# Substitutions in a minibinder against a YdeI/OmpD-associated family protein

The target is a YdeI/OmpD-associated family protein from Streptomyces caniscabiei.

Target sequence: MTGNELDELIVADAAALRAWLLDNHASSPGVWLALTRKGGSVTTLTWQQAVDEGLCFGWIDGQARKRDEGSSWRRFTPRRPRSVWSRRNVDNVARLEAAGL

Starting binder sequence: SGEELELFKEYAELVKEDEAFYGLSVVEMAALMKAGIRYGLSAEQLKILAERGYNVEDYYSEAEKQKANEIQLLIADEKYEEAFEIFEELMQ

Predicted starting complex, target first:
Amino acid sequence: MTGNELDELIVADAAALRAWLLDNHASSPGVWLALTRKGGSVTTLTWQQAVDEGLCFGWIDGQARKRDEGSSWRRFTPRRPRSVWSRRNVDNVARLEAAGL
Amino acid sequence: SGEELELFKEYAELVKEDEAFYGLSVVEMAALMKAGIRYGLSAEQLKILAERGYNVEDYYSEAEKQKANEIQLLIADEKYEEAFEIFEELMQ
């Protein structure tokens, strides 16, 4: 398996993330965003702040990767279109696909 | 259970690496994994659901969202048993 390569983005805080999103949200396919961990100093940007800023632009957080002891990378991308399913529908779809894929 | 832990580890390896899960939020990933464990889906079946854009309709409190975030951090650190413990709390 090969992953999609995304640019790495380090911003100082939530205001800087908003500024970046203002300029880039419509054209960028996403970034690996540095987020602070306990004791870290690379940024003050927290996971919750990134989520809140992303909502304004239709961007979401996703997978995490280790960056160092004080920070993580978070996949931060435009939201993909998704179907909404009830739990009962998931059961039906999973059985059909297991049988017929 | 031990069987659920092993299945969770297989899911975690997919979630960490596989493009099928790109563009899913941490709560959407948690919801899919919950459905997978509940219905005994293989890792391949879970991947197919993710590829086809299926979401489980669910509501998550702020506390549950924080748990979903922590699961992803633990998966990134390959601390799968710790991630599963939090995941079990989310299953409640």

All structures here are computed, so every effect on binding is a prediction rather than a measurement.

## Step 1: A76L

Due to A76L, the predicted interaction is neither reinforced nor undermined. Binder A76, in helix 4, rests against target A64 and R65, and leucine extends that packing to K66. Elsewhere, new hydrogen bonds appear while contacts with target R80 and R82 are lost. There seems to be room for a larger nonpolar side chain but no net reward, so the starting design remains the baseline.

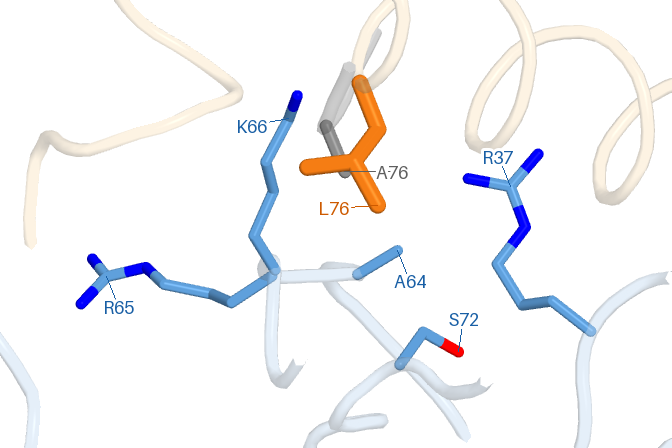
A76L beside target A64, R65 and K66, with the old side chain in gray, the new one in orange and target residues in blue. In every panel, a dashed line is a polar contact in that particular model; a bond that most other predictions lack is treated as absent in the text.

## Step 2: Y22N

If we introduce Y22N, we see steady predicted binding. This binder loop tyrosine lies against target G3, Q63 and R75, and its backbone hydrogen-bonds to R80. Asparagine gives up G3 and R80 but stays against R75 and hydrogen-bonds to both Q63 and R75. Polar contacts may be making up for the lost ring. The baseline keeps Y22.

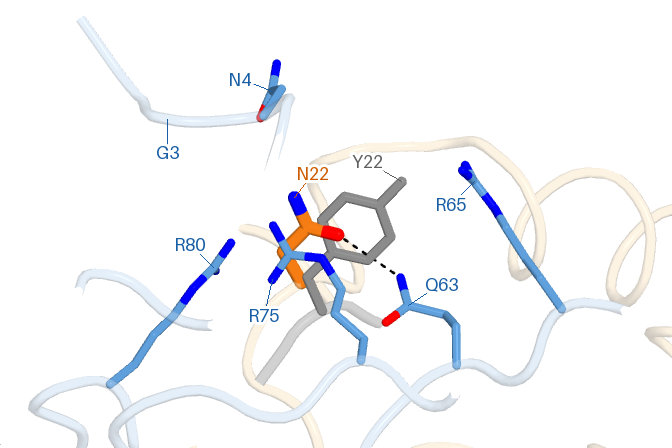
Y22N with target G3, Q63, R75 and R80.

## Step 3: I48L

Upon I48L, the complex is predicted to form about as readily as before. The isoleucine, in binder helix 3, only grazes target E97, and leucine grazes E97 and L101. A conservative swap at the rim plausibly has little to act on, and it is not carried forward.

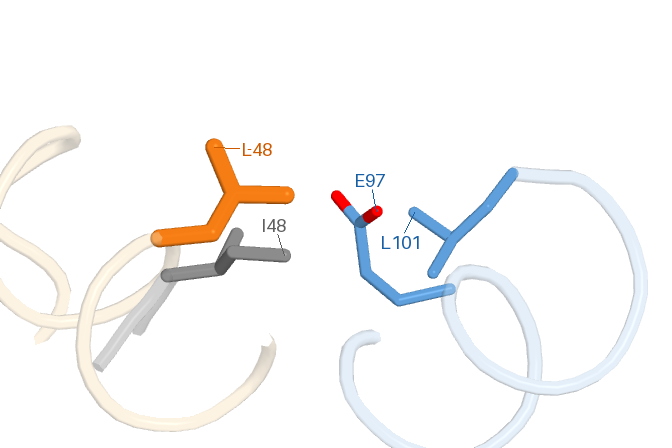
I48L near target E97 and L101.

## Step 4: V26S

The V26S variant shows far better predicted binding. In binder helix 2, valine sits against target G62, whereas serine hydrogen-bonds to neighboring D61 through both its side chain and its backbone. A small hydroxyl group probably suits this acidic loop residue better than a branched hydrocarbon does. Binder L41 also gains packing against target E97, while binder A50 loses its backbone hydrogen bond to target R82. V26S joins the baseline.

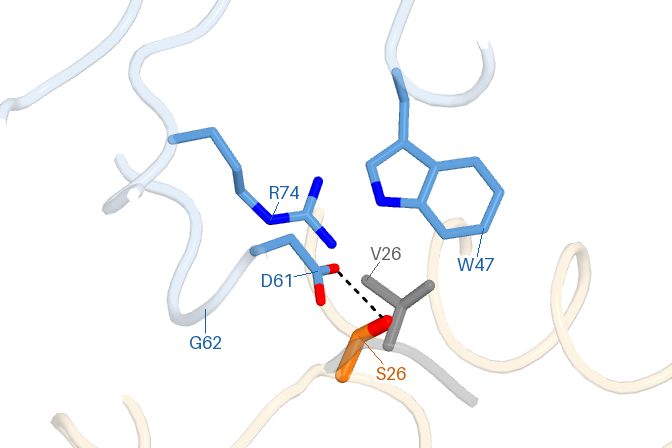
V26S with target D61 and G62, along with W47 and R74.

## Step 5: N69D

With N69D, the predicted affinity for the target falls sharply. N69, in binder helix 4, leans on target W47 and hydrogen-bonds to R74. Aspartate keeps the packing and makes a salt bridge with R74, which looks attractive on paper. However, binder Q66 loses its hold on target W47 and Q48, and binder Y54 comes away from target V93. A charge may be costly to desolvate beside the tryptophan ring, and the salt bridge apparently cannot offset these losses. N69 stays.

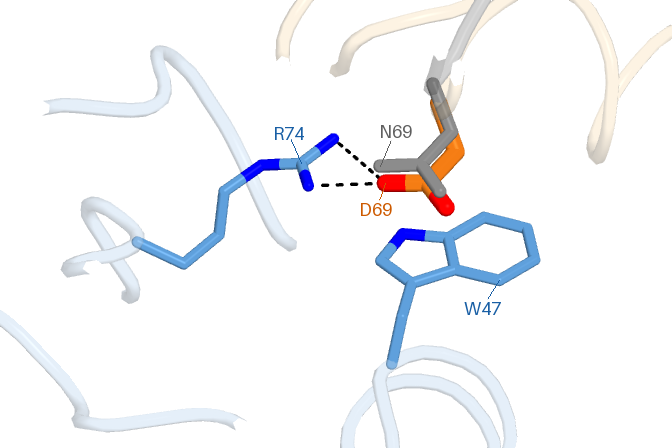
N69D next to target W47 and R74.

## Step 6: Y22W

Computationally, the binder carrying Y22W binds less well than the baseline. In the current baseline, the loop tyrosine contacts target Q63 and R75, with a backbone hydrogen bond to R75. Tryptophan preserves the R75 interactions and reaches target G3 and N4, but leaves Q63. That looks like a poor trade, even with a new salt bridge between binder D58 and target R87, and the substitution is dropped.

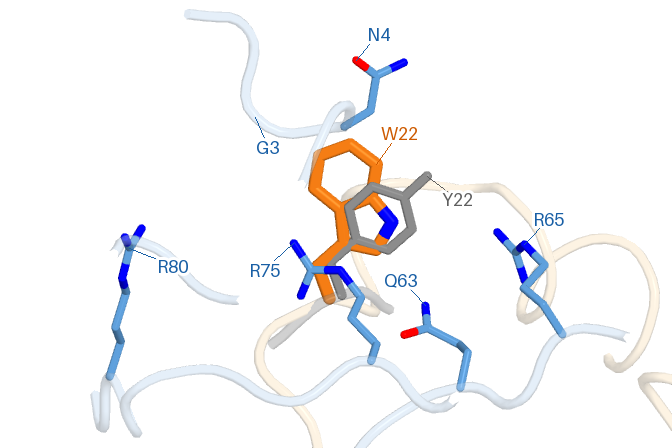
Y22W among target G3, N4, Q63 and R75.

## Step 7: Y22L

Due to Y22L, the modelled interaction is undermined. Leucine makes the same exchange as tryptophan, holding target R75 and picking up G3 and N4 at the expense of Q63. Since these side chains differ so much in size, the missing Q63 contact is a likelier cause than bulk. The baseline is unchanged.

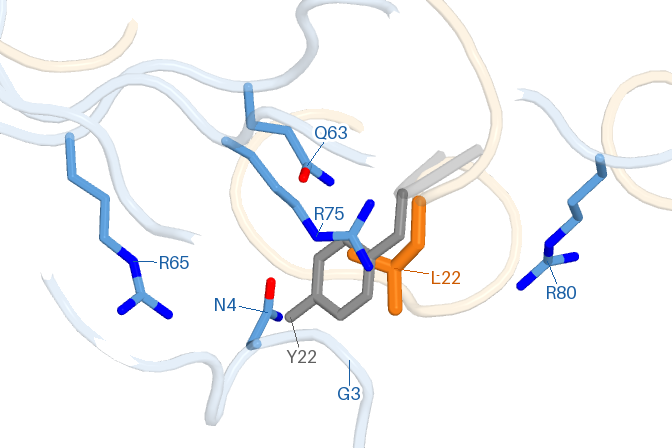
Y22L with target G3, N4, Q63 and R75.

## Step 8: A76Q

If we introduce A76Q, we see much looser predicted binding. Like leucine at this helix 4 position, glutamine adds target K66 to the packing against A64 and R65, and it also hydrogen-bonds to the R65 backbone. The contacts alone do not explain the drop. Leucine is tolerated in the starting design, so the cost may come from partly burying a polar amide. A76 is retained.

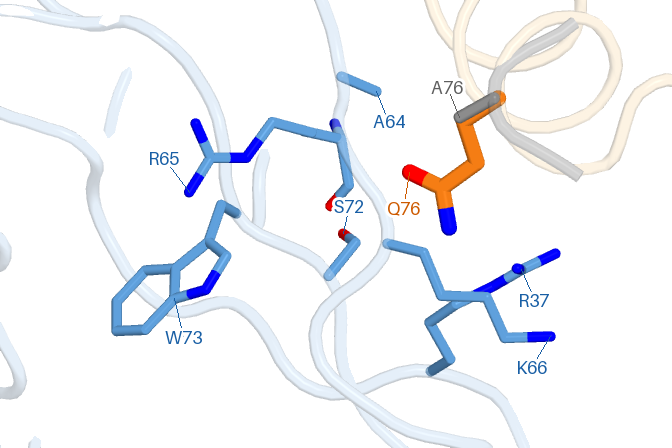
A76Q alongside target A64, R65 and K66.

## Step 9: Y22Q

Upon Y22Q, the complex is expected to form less readily. Glutamine packs against and hydrogen-bonds to target R75, while its backbone hydrogen bond moves to R80. Position 22 again loses target Q63, and a new backbone bond to Q63 from binder D18 does not rescue the design. Asparagine, tested before V26S, is the only replacement here that keeps a Q63 contact and the only one tolerated, which suggests that this contact matters. Y22 stays.

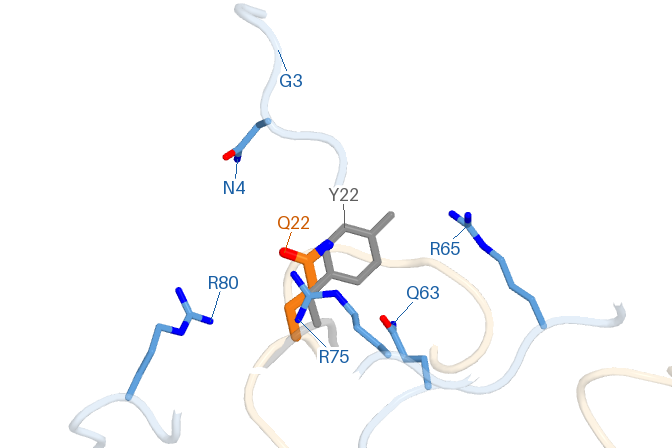
Y22Q near target Q63, R75 and R80.

## Step 10: L32F

The L32F variant shows essentially unchanged predicted binding. L32, in binder helix 2, hardly reaches target V90, while phenylalanine packs properly against it. Binder A35 also meets V90, and binder G23 and L24 pick up target R80. The added contacts bring no clear benefit, so the baseline keeps leucine.

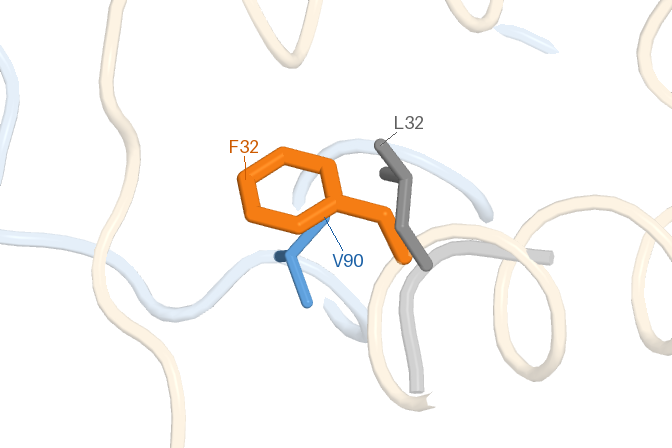
L32F beside target V90.

## Step 11: V56D

With V56D, the computed affinity falls steeply. This binder loop valine only brushes target V90, whereas aspartate lies against R79 in an altered pose. Binder S26 loses its backbone hydrogen bond to target D61, binder Y39 its hydrogen bond to target D91, and binder Y54 its packing against target V93. Among the new contacts, binder E19 comes close to the like-charged target E5. The harm probably comes from this wider rearrangement, and V56 is kept.

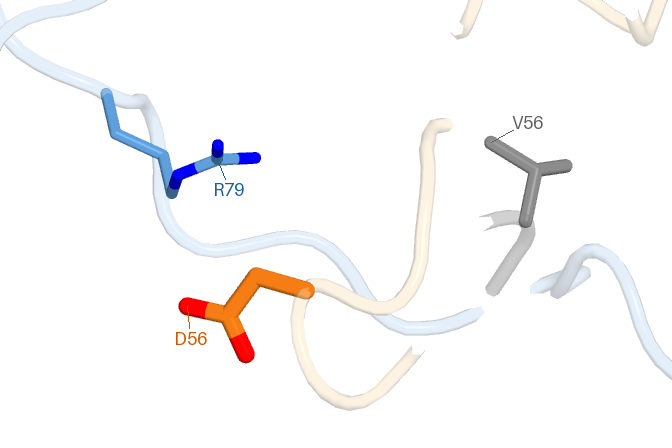
V56D and target R79, with the old binder laid onto the new pose.

## Step 12: Q66R

Computationally, the binder carrying Q66R compares unfavorably with the baseline. Q66, in binder helix 4, lies against target W47 and hydrogen-bonds to Q48. Arginine loses that bond and makes only glancing contact with W47, and the backbone bond from binder S26 to target D61 disappears too. The shorter, neutral amide seems better matched to this target helix, and it stays.

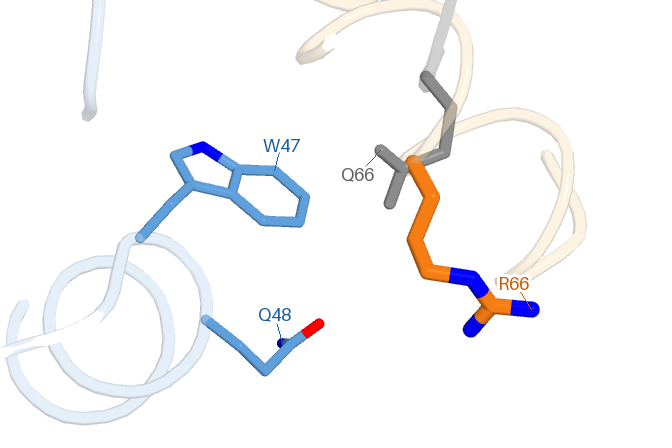
Q66R with target W47 and Q48.

## Step 13: L32N

L32N leaves the predicted interaction largely undisturbed. Asparagine, like leucine, scarcely meets target V90, and the hydrogen bond from binder Y39 to target D91 is lost at no evident cost. With both aromatic and small polar replacements tolerated, this helix 2 position appears to contribute little. The baseline does not change.

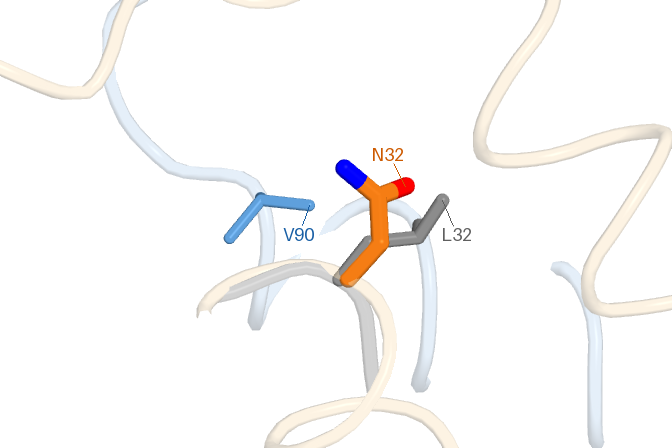
L32N near target V90.

## Step 14: K65M

If we introduce K65M, we see tighter predicted binding. The lysine in binder helix 4 only skims target W47, while methionine settles against it, joining binder Q66 and N69. A flexible, uncharged thioether is a good partner for an indole ring, which likely explains the gain. Binder D18 also forms a backbone hydrogen bond to target Q63, although the salt bridge from binder R38 to target D91 and the packing of binder L41 against target E97 are lost. K65M joins V26S in the baseline.

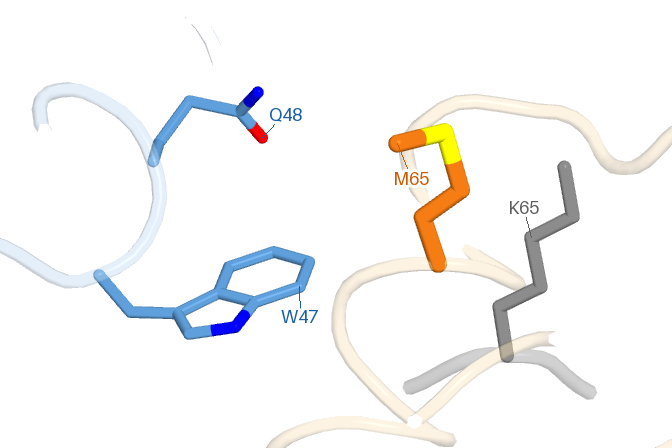
K65M beside target W47 and Q48.

## Step 15: L49I

Upon L49I, the complex is predicted to form less readily. L49, in binder helix 3, rests on target V93, and isoleucine contacts both V93 and E97. Binder R38 and L41 even recover the contacts lost in the previous step, so the contacts do not account for the result. One possibility is that a beta-branched side chain fits this helical site less comfortably. L49 remains.

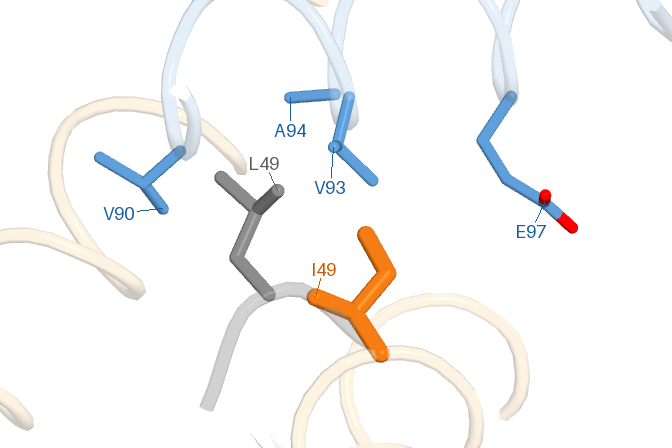
L49I with target V90, V93, A94 and E97.

## Step 16: E57V

The E57V variant shows poorer predicted binding. The glutamate, in a binder loop, has only marginal contact with target V84 and W85. Valine packs against V84 and adds a hydrogen bond between its backbone and that of W85. These gains leave the decline unexplained, though a charged side chain may simply suit the edge of the interface better. The baseline keeps E57.

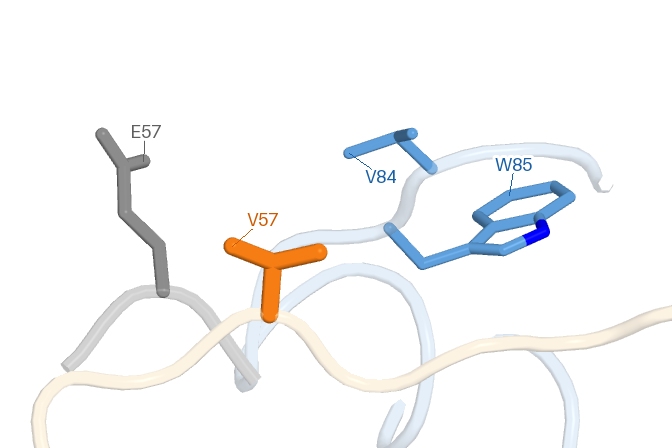
E57V next to target V84 and W85.

## The final design and what this target wants

The best design overall is V26S+K65M. It is predicted to bind far better than the starting design, and its interface is modelled with confidence.

Final binder sequence: SGEELELFKEYAELVKEDEAFYGLSSVEMAALMKAGIRYGLSAEQLKILAERGYNVEDYYSEAEMQKANEIQLLIADEKYEEAFEIFEELMQ

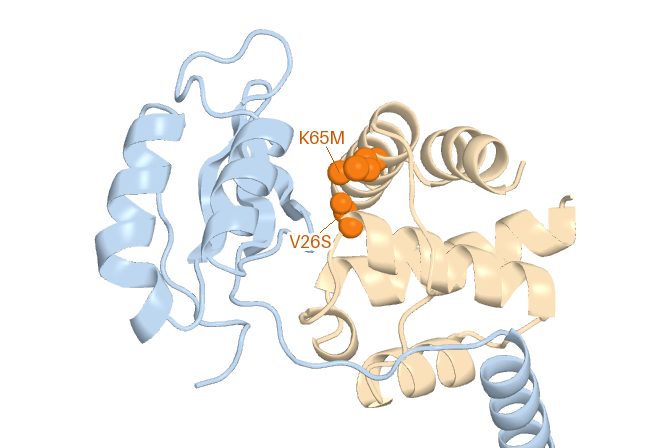
The whole final complex, with the target in pale blue, the binder in pale orange and the V26S and K65M side chains as orange spheres.

The predictions favor a small hydrogen-bond donor at binder position 26, facing target D61, and uncharged side chains around target W47: methionine at 65, glutamine at 66 reaching target Q48, and asparagine at 69 reaching target R74. Binder position 22 does best when it engages both target Q63 and R75, as tyrosine does. Leucine is preferred to isoleucine at 49, against target V93, and alanine is enough at 76.

Other contacts in the final model are not tested directly. Salt bridges link binder E28 to target R79 and R82, binder R52 to target E97, and binder D77 to target R37. Binder M29 covers target G62 and Q63, while binder Y54 and N55 hold target W85 through packing and a backbone hydrogen bond, respectively.

The substitutions tried at binder positions 32 and 48 make little difference. The predictions argue against aspartate at 56 or 69, arginine at 66, glutamine at 76, valine at 57, and replacements at 22 that let go of target Q63. Extra contacts alone are an unreliable guide, and the models favor matching the chemistry of target D61 and W47 while preserving the interactions around them.